The target is LexA repressor 1, or possibly one domain of it: MKLNEKIRNLRENLKLSQEELAVKVGYKDRTSIAKIEAGKIDPPRSKLIKIANALQVTPVELLGYSSEDNTKNYSRVLMRAQDELSPDDFEQIENMAKYFLDKKSKESK

The site is a mostly helical surface where hydrophobic side chains lie among charged ones. The binder is a 118-residue nanobody, which starts as: EVQLVESGGGLVQPGGSLRLSCAASGYAFSGLIMGWYRQAPGKGREFVAAIDPDGDTAYADSVKGRFTISRDNSKNTVYLQMNSLRAEDTAVYYCAALKLGIFLTFYWGQGTQVTVSS

Folding the sequences together gives this model.
Amino acid sequence: MKLNEKIRNLRENLKLSQEELAVKVGYKDRTSIAKIEAGKIDPPRSKLIKIANALQVTPVELLGYSSEDNTKNYSRVLMRAQDELSPDDFEQIENMAKYFLDKKSKESK
Amino acid sequence: EVQLVESGGGLVQPGGSLRLSCAASGYAFSGLIMGWYRQAPGKGREFVAAIDPDGDTAYADSVKGRFTISRDNSKNTVYLQMNSLRAEDTAVYYCAALKLGIFLTFYWGQGTQVTVSS
Repeated sequence: MKLNEKIRNLRENLKLSQEELAVKVGYKDRTSIAKIEAGKIDPPRSKLIKIANALQVTPVELLGYSSEDNTKNYSRVLMRAQDELSPDDFEQIENMAKYFLDKKSKESK
Repeated sequence: EVQLVESGGGLVQPGGSLRLSCAASGYAFSGLIMGWYRQAPGKGREFVAAIDPDGDTAYADSVKGRFTISRDNSKNTVYLQMNSLRAEDTAVYYCAALKLGIFLTFYWGQGTQVTVSS
């Protein structure tokens, strides 16, 4: 389920109007929520955290990540980092992740 | 937000030892991947060592066997024990943290100078 669809479904399950959600997360009116739910804009990070709180889920639940995806899957960490971080920060995560992955491939004891 | 403050840098002779500390502020420290990077003058930033939430460690080849990373979750602190120091270890050492939350967030400390010289 895409993020915009999940936001709409969670809001509707809580019986919140778009206006009520907008107020809870600090938007002036429902316009930004409507655009977010339609997939026309992405919420900024700070608003996404507030949206998750207002929808009574963690940010991880809102995005559909599992806790296992967040801890030990360095290949998935690299894929996320490529999309989410600056090129400089991605390079540093890439270096770190490669050493963990290389350790596992070379691990004999 | 996570803030990182390094300490323990200084001047040391070749063959000497130094222990760096990095105190993290914020909650969920135990879930962070913590690491050390270094940057010598005129060079790019280089990975040194990292420790994940389970305590698994990884080291750059240039420091393997000489440096040991550890963490103390009760003190929200990661350490880098540096032994058998060489002139080429001279650099600013940066603490780093990777938060695997709703977004990946990579935090950097301000750095601490390590100088290995006679």

Numbering is sequential along each chain and follows no antibody scheme. At the start, CDR2 and nearby framework residues cover target Met96, Tyr99 and Phe100, while CDR3 reaches target Arg80, Glu84 and Ile93. All structures and outcomes here are model predictions, untested by experiment. Each mutant is made from, and compared with, the best design so far, called the working design.

## Mutant 1: Gly55Asp, Phe103Lys

Gly55 in CDR2 has no stable contact, and Phe103 in CDR3 rests against target Arg45 and Leu48. Predicted binding is improved, and both swaps are kept. Asp55 stays free, Lys103 grazes target Arg80 and Glu84, and binder Ile102 leaves target Pro59. These contacts do not explain the gain.

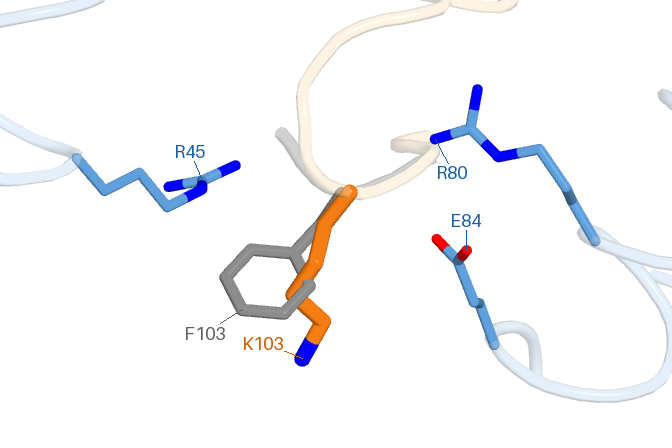
Phe103Lys near target Arg45, Arg80 and Glu84, with the old binder laid onto the new pose (old side chain gray, new orange, target residues blue). Throughout, dashed lines are the polar contacts of just the one model drawn; some don't hold up in repeat predictions, and the text doesn't count them.

## Mutant 2: Tyr27Leu, Thr57Ile

Tyr27 in CDR1 makes no lasting contact, while the backbone of Thr57 in CDR2 hydrogen-bonds to target Lys103. Predicted binding is essentially unchanged, and neither swap is kept. Leu27 finds no partner, and Ile57 retains the bond, which needs no particular side chain.

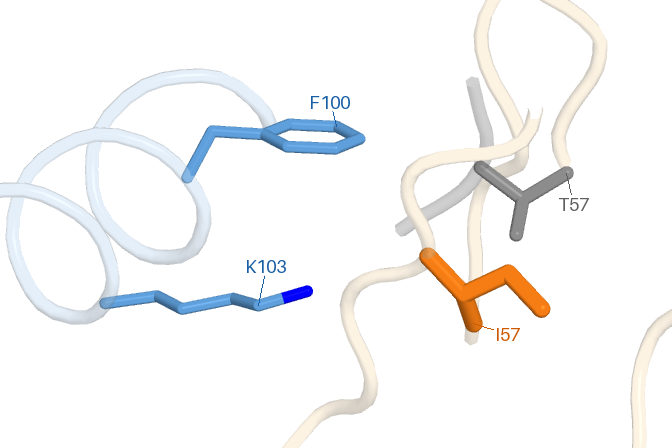
Thr57Ile beside target Phe100 and Lys103.

## Mutant 3: Ala58Ile, Leu104Arg

Ala58 in CDR2 lies against target Tyr99 and Phe100. Leu104 in CDR3 contacts target Arg80, Ala81 and Leu85, its backbone bonded to Glu84. The mutant ranks far worse and is discarded, with no reliable placement on the target. Isoleucine may crowd the aromatic rings, or arginine may bury a charge.

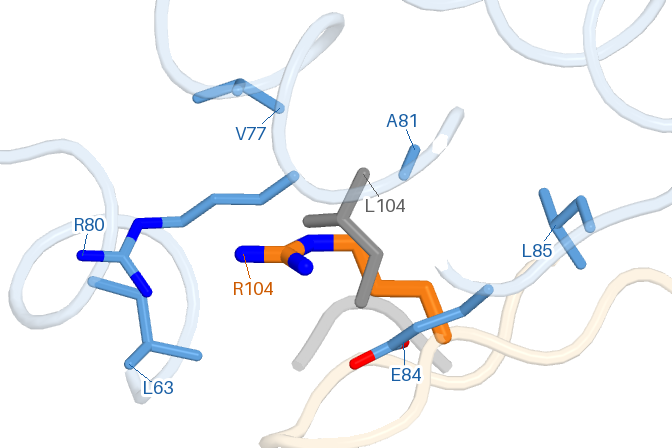
Leu104Arg among target Arg80, Ala81, Glu84 and Leu85.

## Mutant 4: Leu104Ile

This swap alone alters the leucine lying against target Arg80, Ala81 and Leu85. The modelled interaction gets weaker, so leucine stays. Ile104 adds packing against target Val77 and Glu84, but the binder shifts, bringing its Lys64 near target Lys106. That repulsion may outweigh the extra packing.

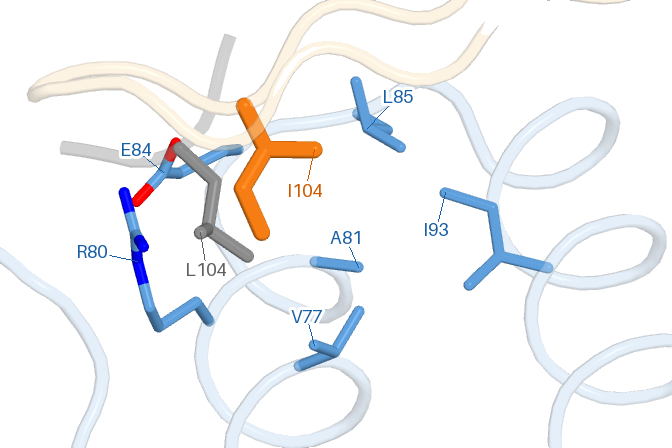
Leu104Ile among target Val77, Arg80, Ala81 and Leu85.

## Mutant 5: Pro53Gly, Thr57Lys

In CDR2, Pro53 touches target Ser67, and Thr57 has its backbone bond to target Lys103. The mutant is predicted to bind worse and is set aside. Its position on the target is uncertain. Glycine may loosen the loop, or the new lysine may repel the target's.

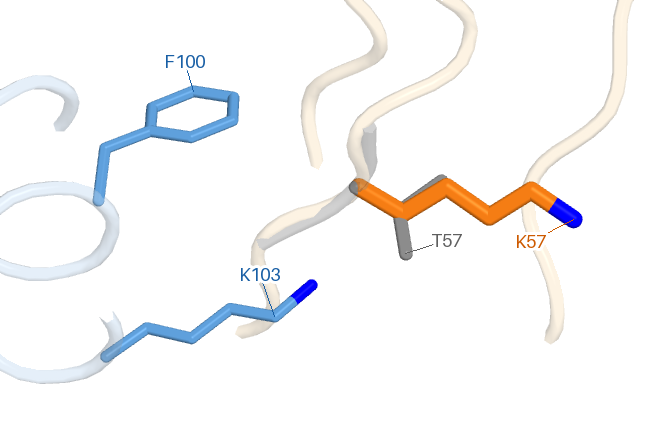
Thr57Lys near target Phe100 and Lys103, with the mutant laid onto the earlier design's pose.

## Mutant 6: Gly31Leu, Thr105Ser

Neither Gly31 in CDR1 nor Thr105 in CDR3 holds a steady contact. This mutant ranks better and becomes the working design. Ser105 remains free, but Leu31 meets target Leu10 and Val57. Binder Ala28 also reaches target Leu10, while binder Tyr27 and Asp54 hydrogen-bond to target Glu61 and the Met1 backbone, respectively. A new hydrophobic anchor for CDR1 is plausible, though the swaps are not separated.

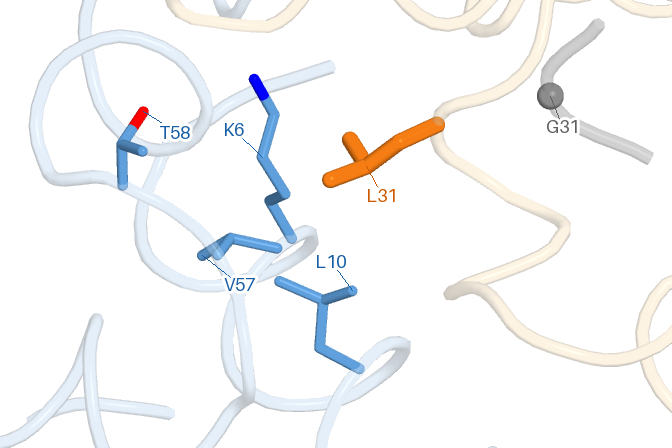
Gly31Leu beside target Lys6, Leu10 and Val57.

## Mutant 7: Ala50Leu, Lys99His

Ala50 in CDR2 sits against target Met96 and Phe100, and Lys99 in CDR3 brushes target Glu61. Predicted binding is sharply reduced, and both swaps are dropped. No dependable complex emerges. Leucine may not fit the alanine's space, and histidine gives up most of the positive charge facing the glutamate.

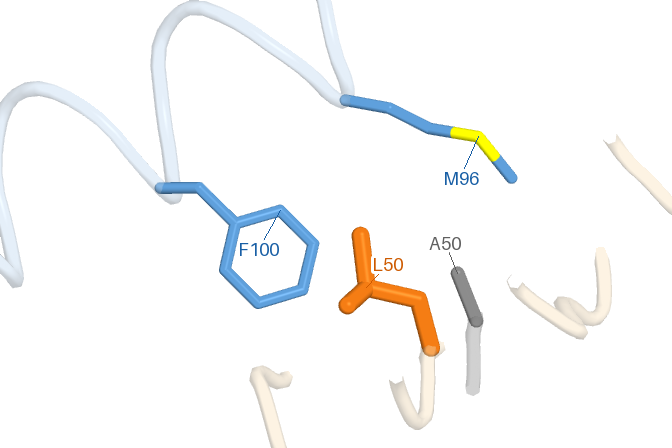
Ala50Leu against target Met96 and Phe100.

## Mutant 8: Tyr27His, Asp56Ile, Leu100Glu

Tyr27 contacts target Val57 and hydrogen-bonds to Glu61. Asp56 in CDR2 touches target Phe100, hydrogen-bonds to Asn70 and pairs with Lys103. Leu100 in CDR3 lies on target Tyr65 and Val77. The modelled interaction gets stronger, and all three swaps carry forward.

His27 bonds through its backbone to target Asn13, hydrogen-bonds to the target Leu55 backbone, and touches Leu14 and Gln56. Binder Ser30 gains a bond to target Asn9, while Ile56 keeps only the contact with target Phe100. Glu100 forms salt bridges with target Arg76 and Arg80 and a hydrogen bond with Tyr65. This charge pairing probably helps, but no swap can be credited alone.

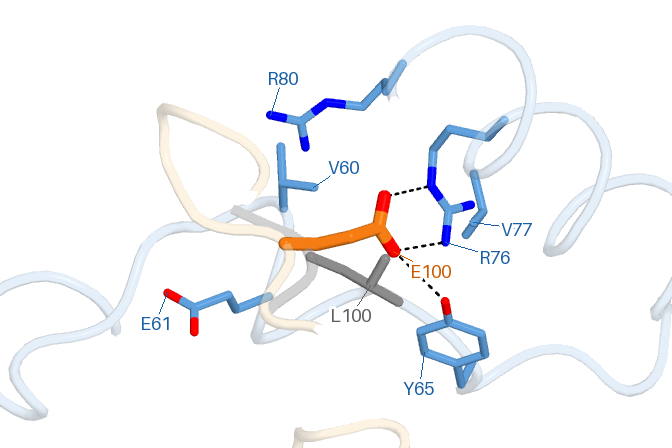
Leu100Glu among target Tyr65, Arg76, Val77 and Arg80.

## Mutant 9: Ile33Ala, Leu104Val

Ile33 in CDR1 nestles against target Tyr65, Tyr74 and Met96, and Leu104 contacts target Arg80, Ala81, Glu84 and Leu85. The pair ranks far worse and is rejected. Ala33 only skims target Tyr65, while Val104 packs against just Arg80 and Ala81. A hollow left in the aromatic cluster is a likely cost, though both side chains shrink.

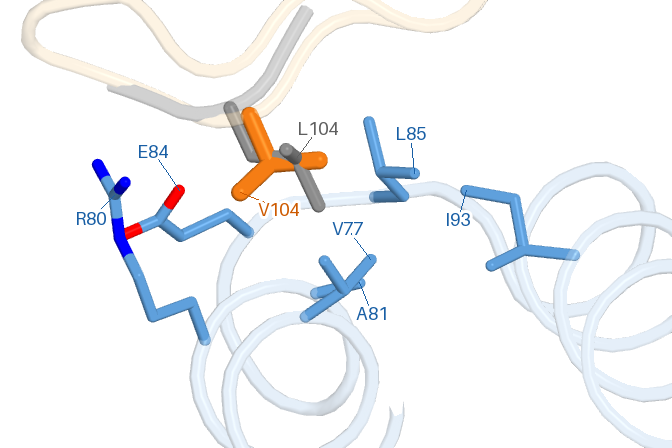
Leu104Val near target Arg80, Ala81, Glu84 and Leu85.

## Mutant 10: Leu31Tyr, Tyr59Phe, Ile102Leu

Leu31 is surrounded by target Lys6, Leu10, Val57 and Glu61. Tyr59 in CDR2 grazes target Tyr99, and the Ile102 backbone bonds to target Arg80. Predicted binding is reduced, so the working design stands. Phe59 and Leu102 behave like their predecessors, but Tyr31 moves to target Leu48, and binder His27 and Ser30 lose their hydrogen bonds. The ring probably fits the leucine's site poorly.

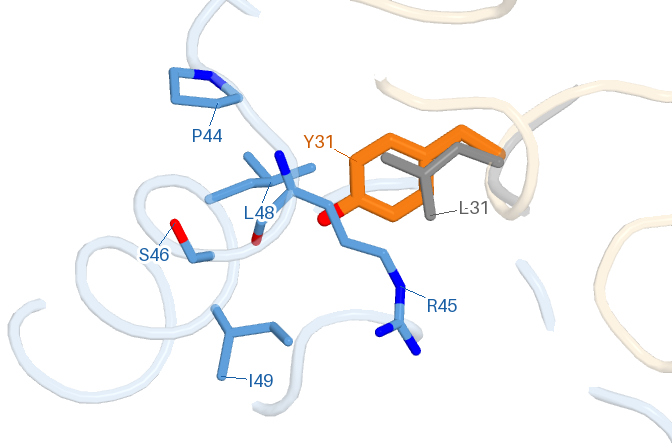
Leu31Tyr near target Arg45, Leu48 and Ile49, with the old binder laid onto the new pose.

## Mutant 11: Leu104Ile

This swap returns in a changed background, where Leu104 lies against target Arg80, Ala81, Glu84 and Leu85. The mutant ranks about level and is not adopted. Ile104 reproduces the leucine's contacts. Its earlier penalty therefore seems to depend on the surrounding design.

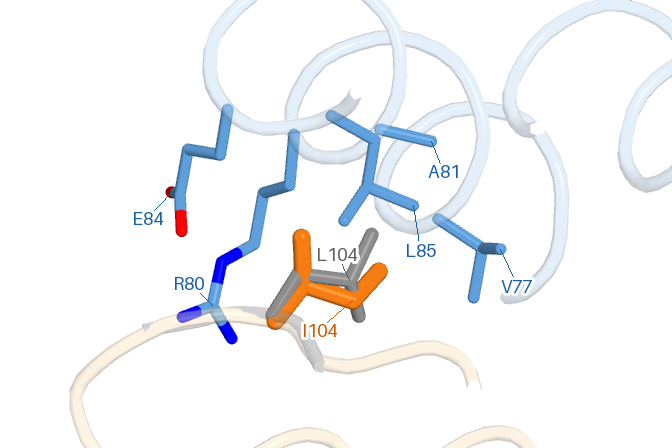
Leu104Ile beside target Arg80, Ala81, Glu84 and Leu85.

## Mutant 12: Ile33Glu, Lys103His

Ile33 contacts target Tyr65, Tyr74 and Met96, whereas Lys103 only brushes target Arg80 and Glu84. The mutant is predicted to bind much worse and is dropped. It has no well-defined docking position. Burying a carboxylate in the hydrophobic cluster is the likelier cause, although histidine may contribute.

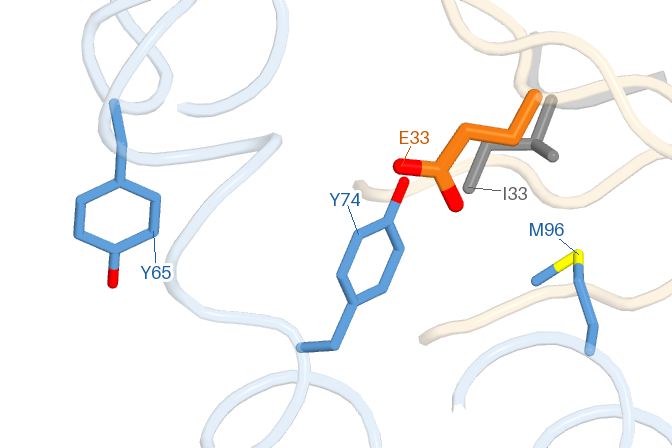
Ile33Glu among target Tyr65, Tyr74 and Met96.

## Mutant 13: Ala58Glu, Phe106Lys

Ala58 faces target Tyr99 and Phe100, and Phe106 in CDR3 covers target Leu85, Asp89, Gln92 and Ile93. The modelled interaction gets far weaker, and neither swap survives. The binder cannot be placed with confidence. Both swaps put charge against largely nonpolar surface, where shedding water is probably costly.

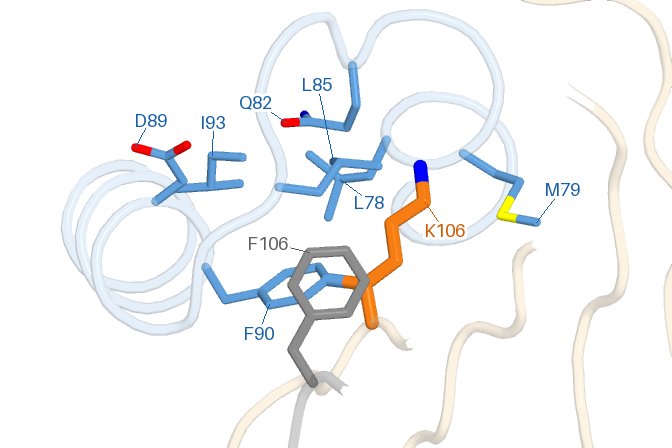
Phe106Lys near target Leu85, Asp89 and Ile93.

## Mutant 14: Phe106Leu

Here only the ring spanning target Leu85, Asp89, Gln92 and Ile93 is replaced. Predicted binding is improved, and the swap is kept. Leu106 touches just target Asp89 and Ile93, while binder Asp52 gains contact with target Tyr65. A smaller side chain that is still hydrophobic may let the binder settle better.

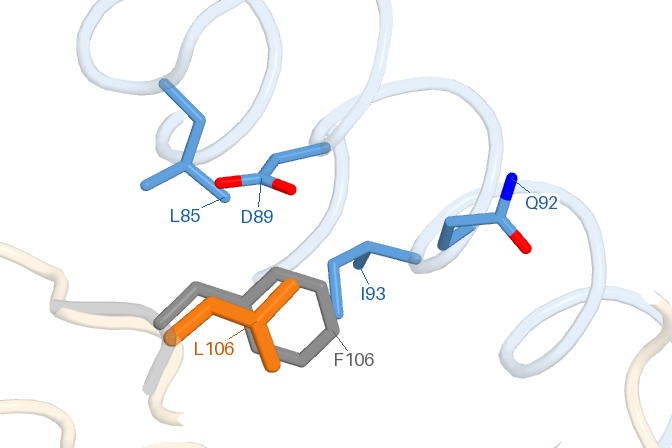
Phe106Leu beside target Leu85, Asp89, Gln92 and Ile93.

## Mutant 15: Leu31His

The outgoing leucine contacts target Lys6, Leu10, Val57 and Glu61. This single swap ranks far worse, and leucine is retained. His31 reaches only target Lys6 and Leu10, and binder His27 and Ser30 lose their bonds to target Leu55 and Asn9. As the tyrosine mutant also suggests, an aliphatic side chain here seems to position the rest of CDR1.

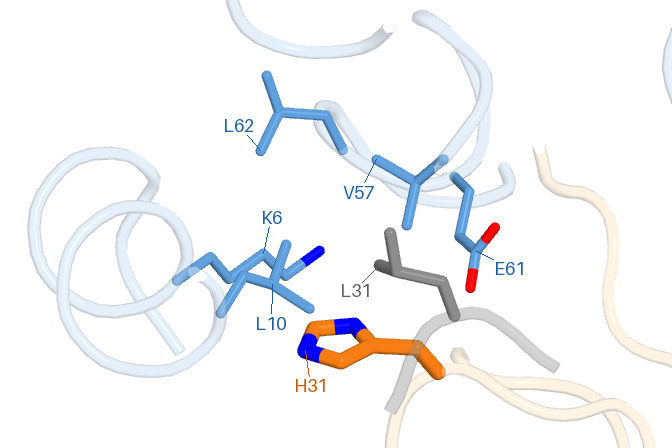
Leu31His among target Lys6, Leu10, Val57 and Glu61.

## Mutant 16: Thr57Phe, Leu104Val

Thr57 bonds through its backbone to target Lys103, and Leu104 contacts target Arg80, Ala81, Glu84 and Leu85. The mutant is predicted to bind better and becomes the working design. Phe57 loses the bond and grazes target Phe100. Val104 gives up target Ala81 but keeps its other contacts, including the backbone bond to Glu84. The contacts leave the gain unexplained, but valine's tolerance here points toward Ile33Ala as the trouble in mutant 9.

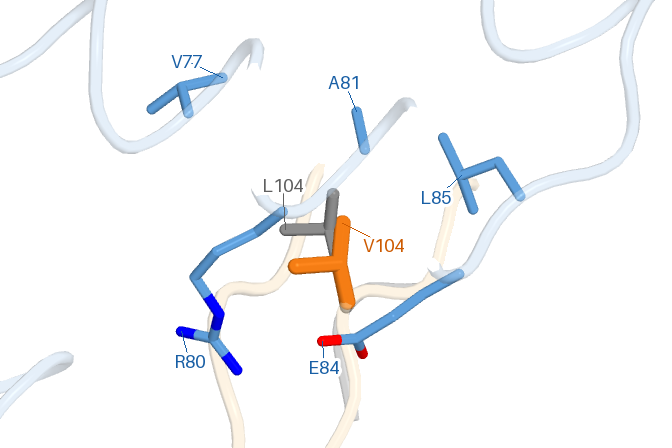
Leu104Val among target Arg80, Ala81, Glu84 and Leu85.

## Mutant 17: Glu100Ile, Lys103Phe

Glu100 pairs with target Arg76 and Arg80, hydrogen-bonds to Tyr65 and Thr58, and touches Val60. Lys103 skims target Arg80 and Glu84. Predicted binding is greatly reduced, and the swaps are discarded. Ile100 merely rests on target Tyr65 and Val77, Phe103 stays peripheral, and binder Lys99 loses its salt bridge to target Glu61. The broken charge pairs probably account for much of the loss.

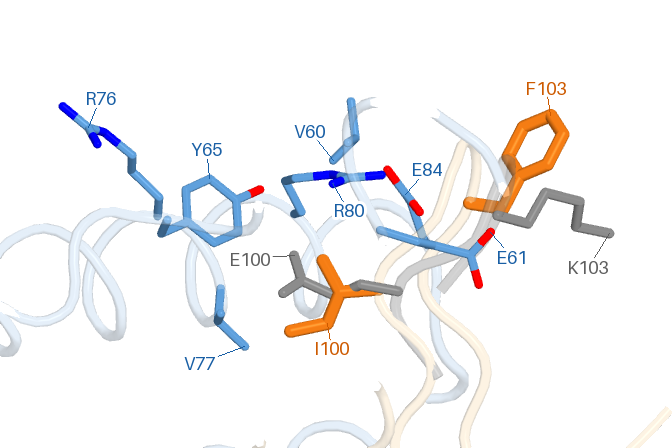
Glu100Ile and Lys103Phe near target Tyr65, Arg76, Arg80 and Glu84.

## Mutant 18: Ala58Ser, Glu100His

Ala58 touches target Tyr99 and Phe100, while Glu100 bridges target Arg76 and Arg80. This mutant ranks much worse and is not kept. Ser58 retains only target Tyr99, His100 touches only Val77, and binder Ile33, Pro53 and Asp54 all leave target Tyr65. Histidine apparently cannot replace the negative charge, though the more polar serine may share the blame.

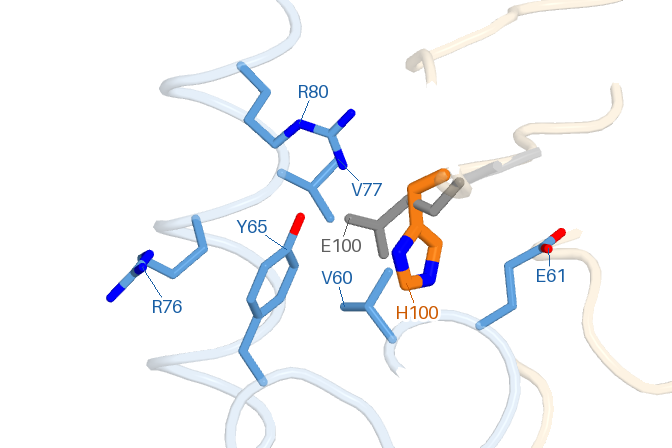
Glu100His among target Tyr65, Arg76, Val77 and Arg80.

## Mutant 19: Gly101Glu, Lys103Asp

The backbone of Gly101 in CDR3 bonds to target Arg80, and Lys103 brushes target Arg80 and Glu84. The modelled interaction gets much weaker, and both swaps are rejected. Those local contacts persist, but the binder shifts: its Glu100 pairs with target Lys72, and its His27 loses its hydrogen bonds. The added acids may disturb the loop's shape or its register with the target's charges.

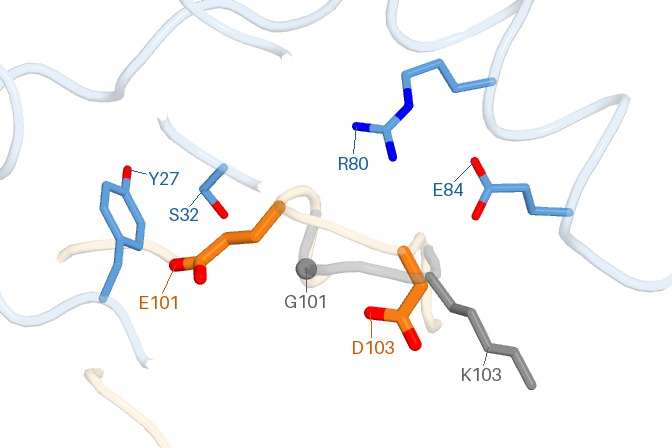
Gly101Glu and Lys103Asp with target Tyr27, Ser32, Arg80 and Glu84, the old binder laid onto the new pose.

## What the target favors

The best design is mutant 16, which ranks far better than the start and has a confidently modelled interface. It carries Tyr27His, Gly31Leu, Gly55Asp, Asp56Ile, Thr57Phe, Leu100Glu, Phe103Lys, Leu104Val, Thr105Ser and Phe106Leu: EVQLVESGGGLVQPGGSLRLSCAASGHAFSLLIMGWYRQAPGKGREFVAAIDPDDIFAYADSVKGRFTISRDNSKNTVYLQMNSLRAEDTAVYYCAALKEGIKVSLYWGQGTQVTVSS

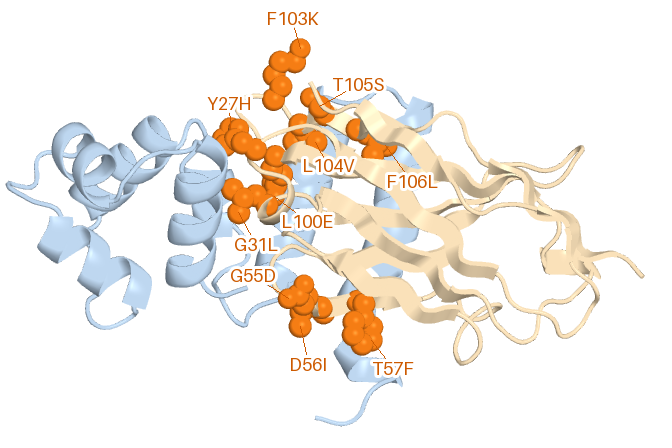
The final complex, with the target pale blue, the binder pale orange and side chains that differ from the start as orange spheres.

The predictions favor aliphatic anchors supported by well-placed charges. Binder Leu31 suits the patch at target Leu10 and Val57, with binder His27 and Ser30 hydrogen-bonding nearby. Binder Ile33 fills the space at target Tyr65, Tyr74 and Met96, and small alanines at binder positions 50 and 58 lie against target Phe100. In CDR3, an acid at position 100 suits target Arg76 and Arg80, and Lys99 complements target Glu61. Leucine is preferred to phenylalanine at binder position 106, while position 104 accepts leucine, valine or isoleucine, depending on the background.

The predictions disfavor rings at binder position 31, shrinking Ile33, enlarging the two alanines, removing the charge of Glu100, adding acids at 101 and 103, and placing charge on the hydrophobic contacts. Most of these cautions come from combined swaps, so the evidence is firmest for positions 31, 104 and 106, which are also changed alone.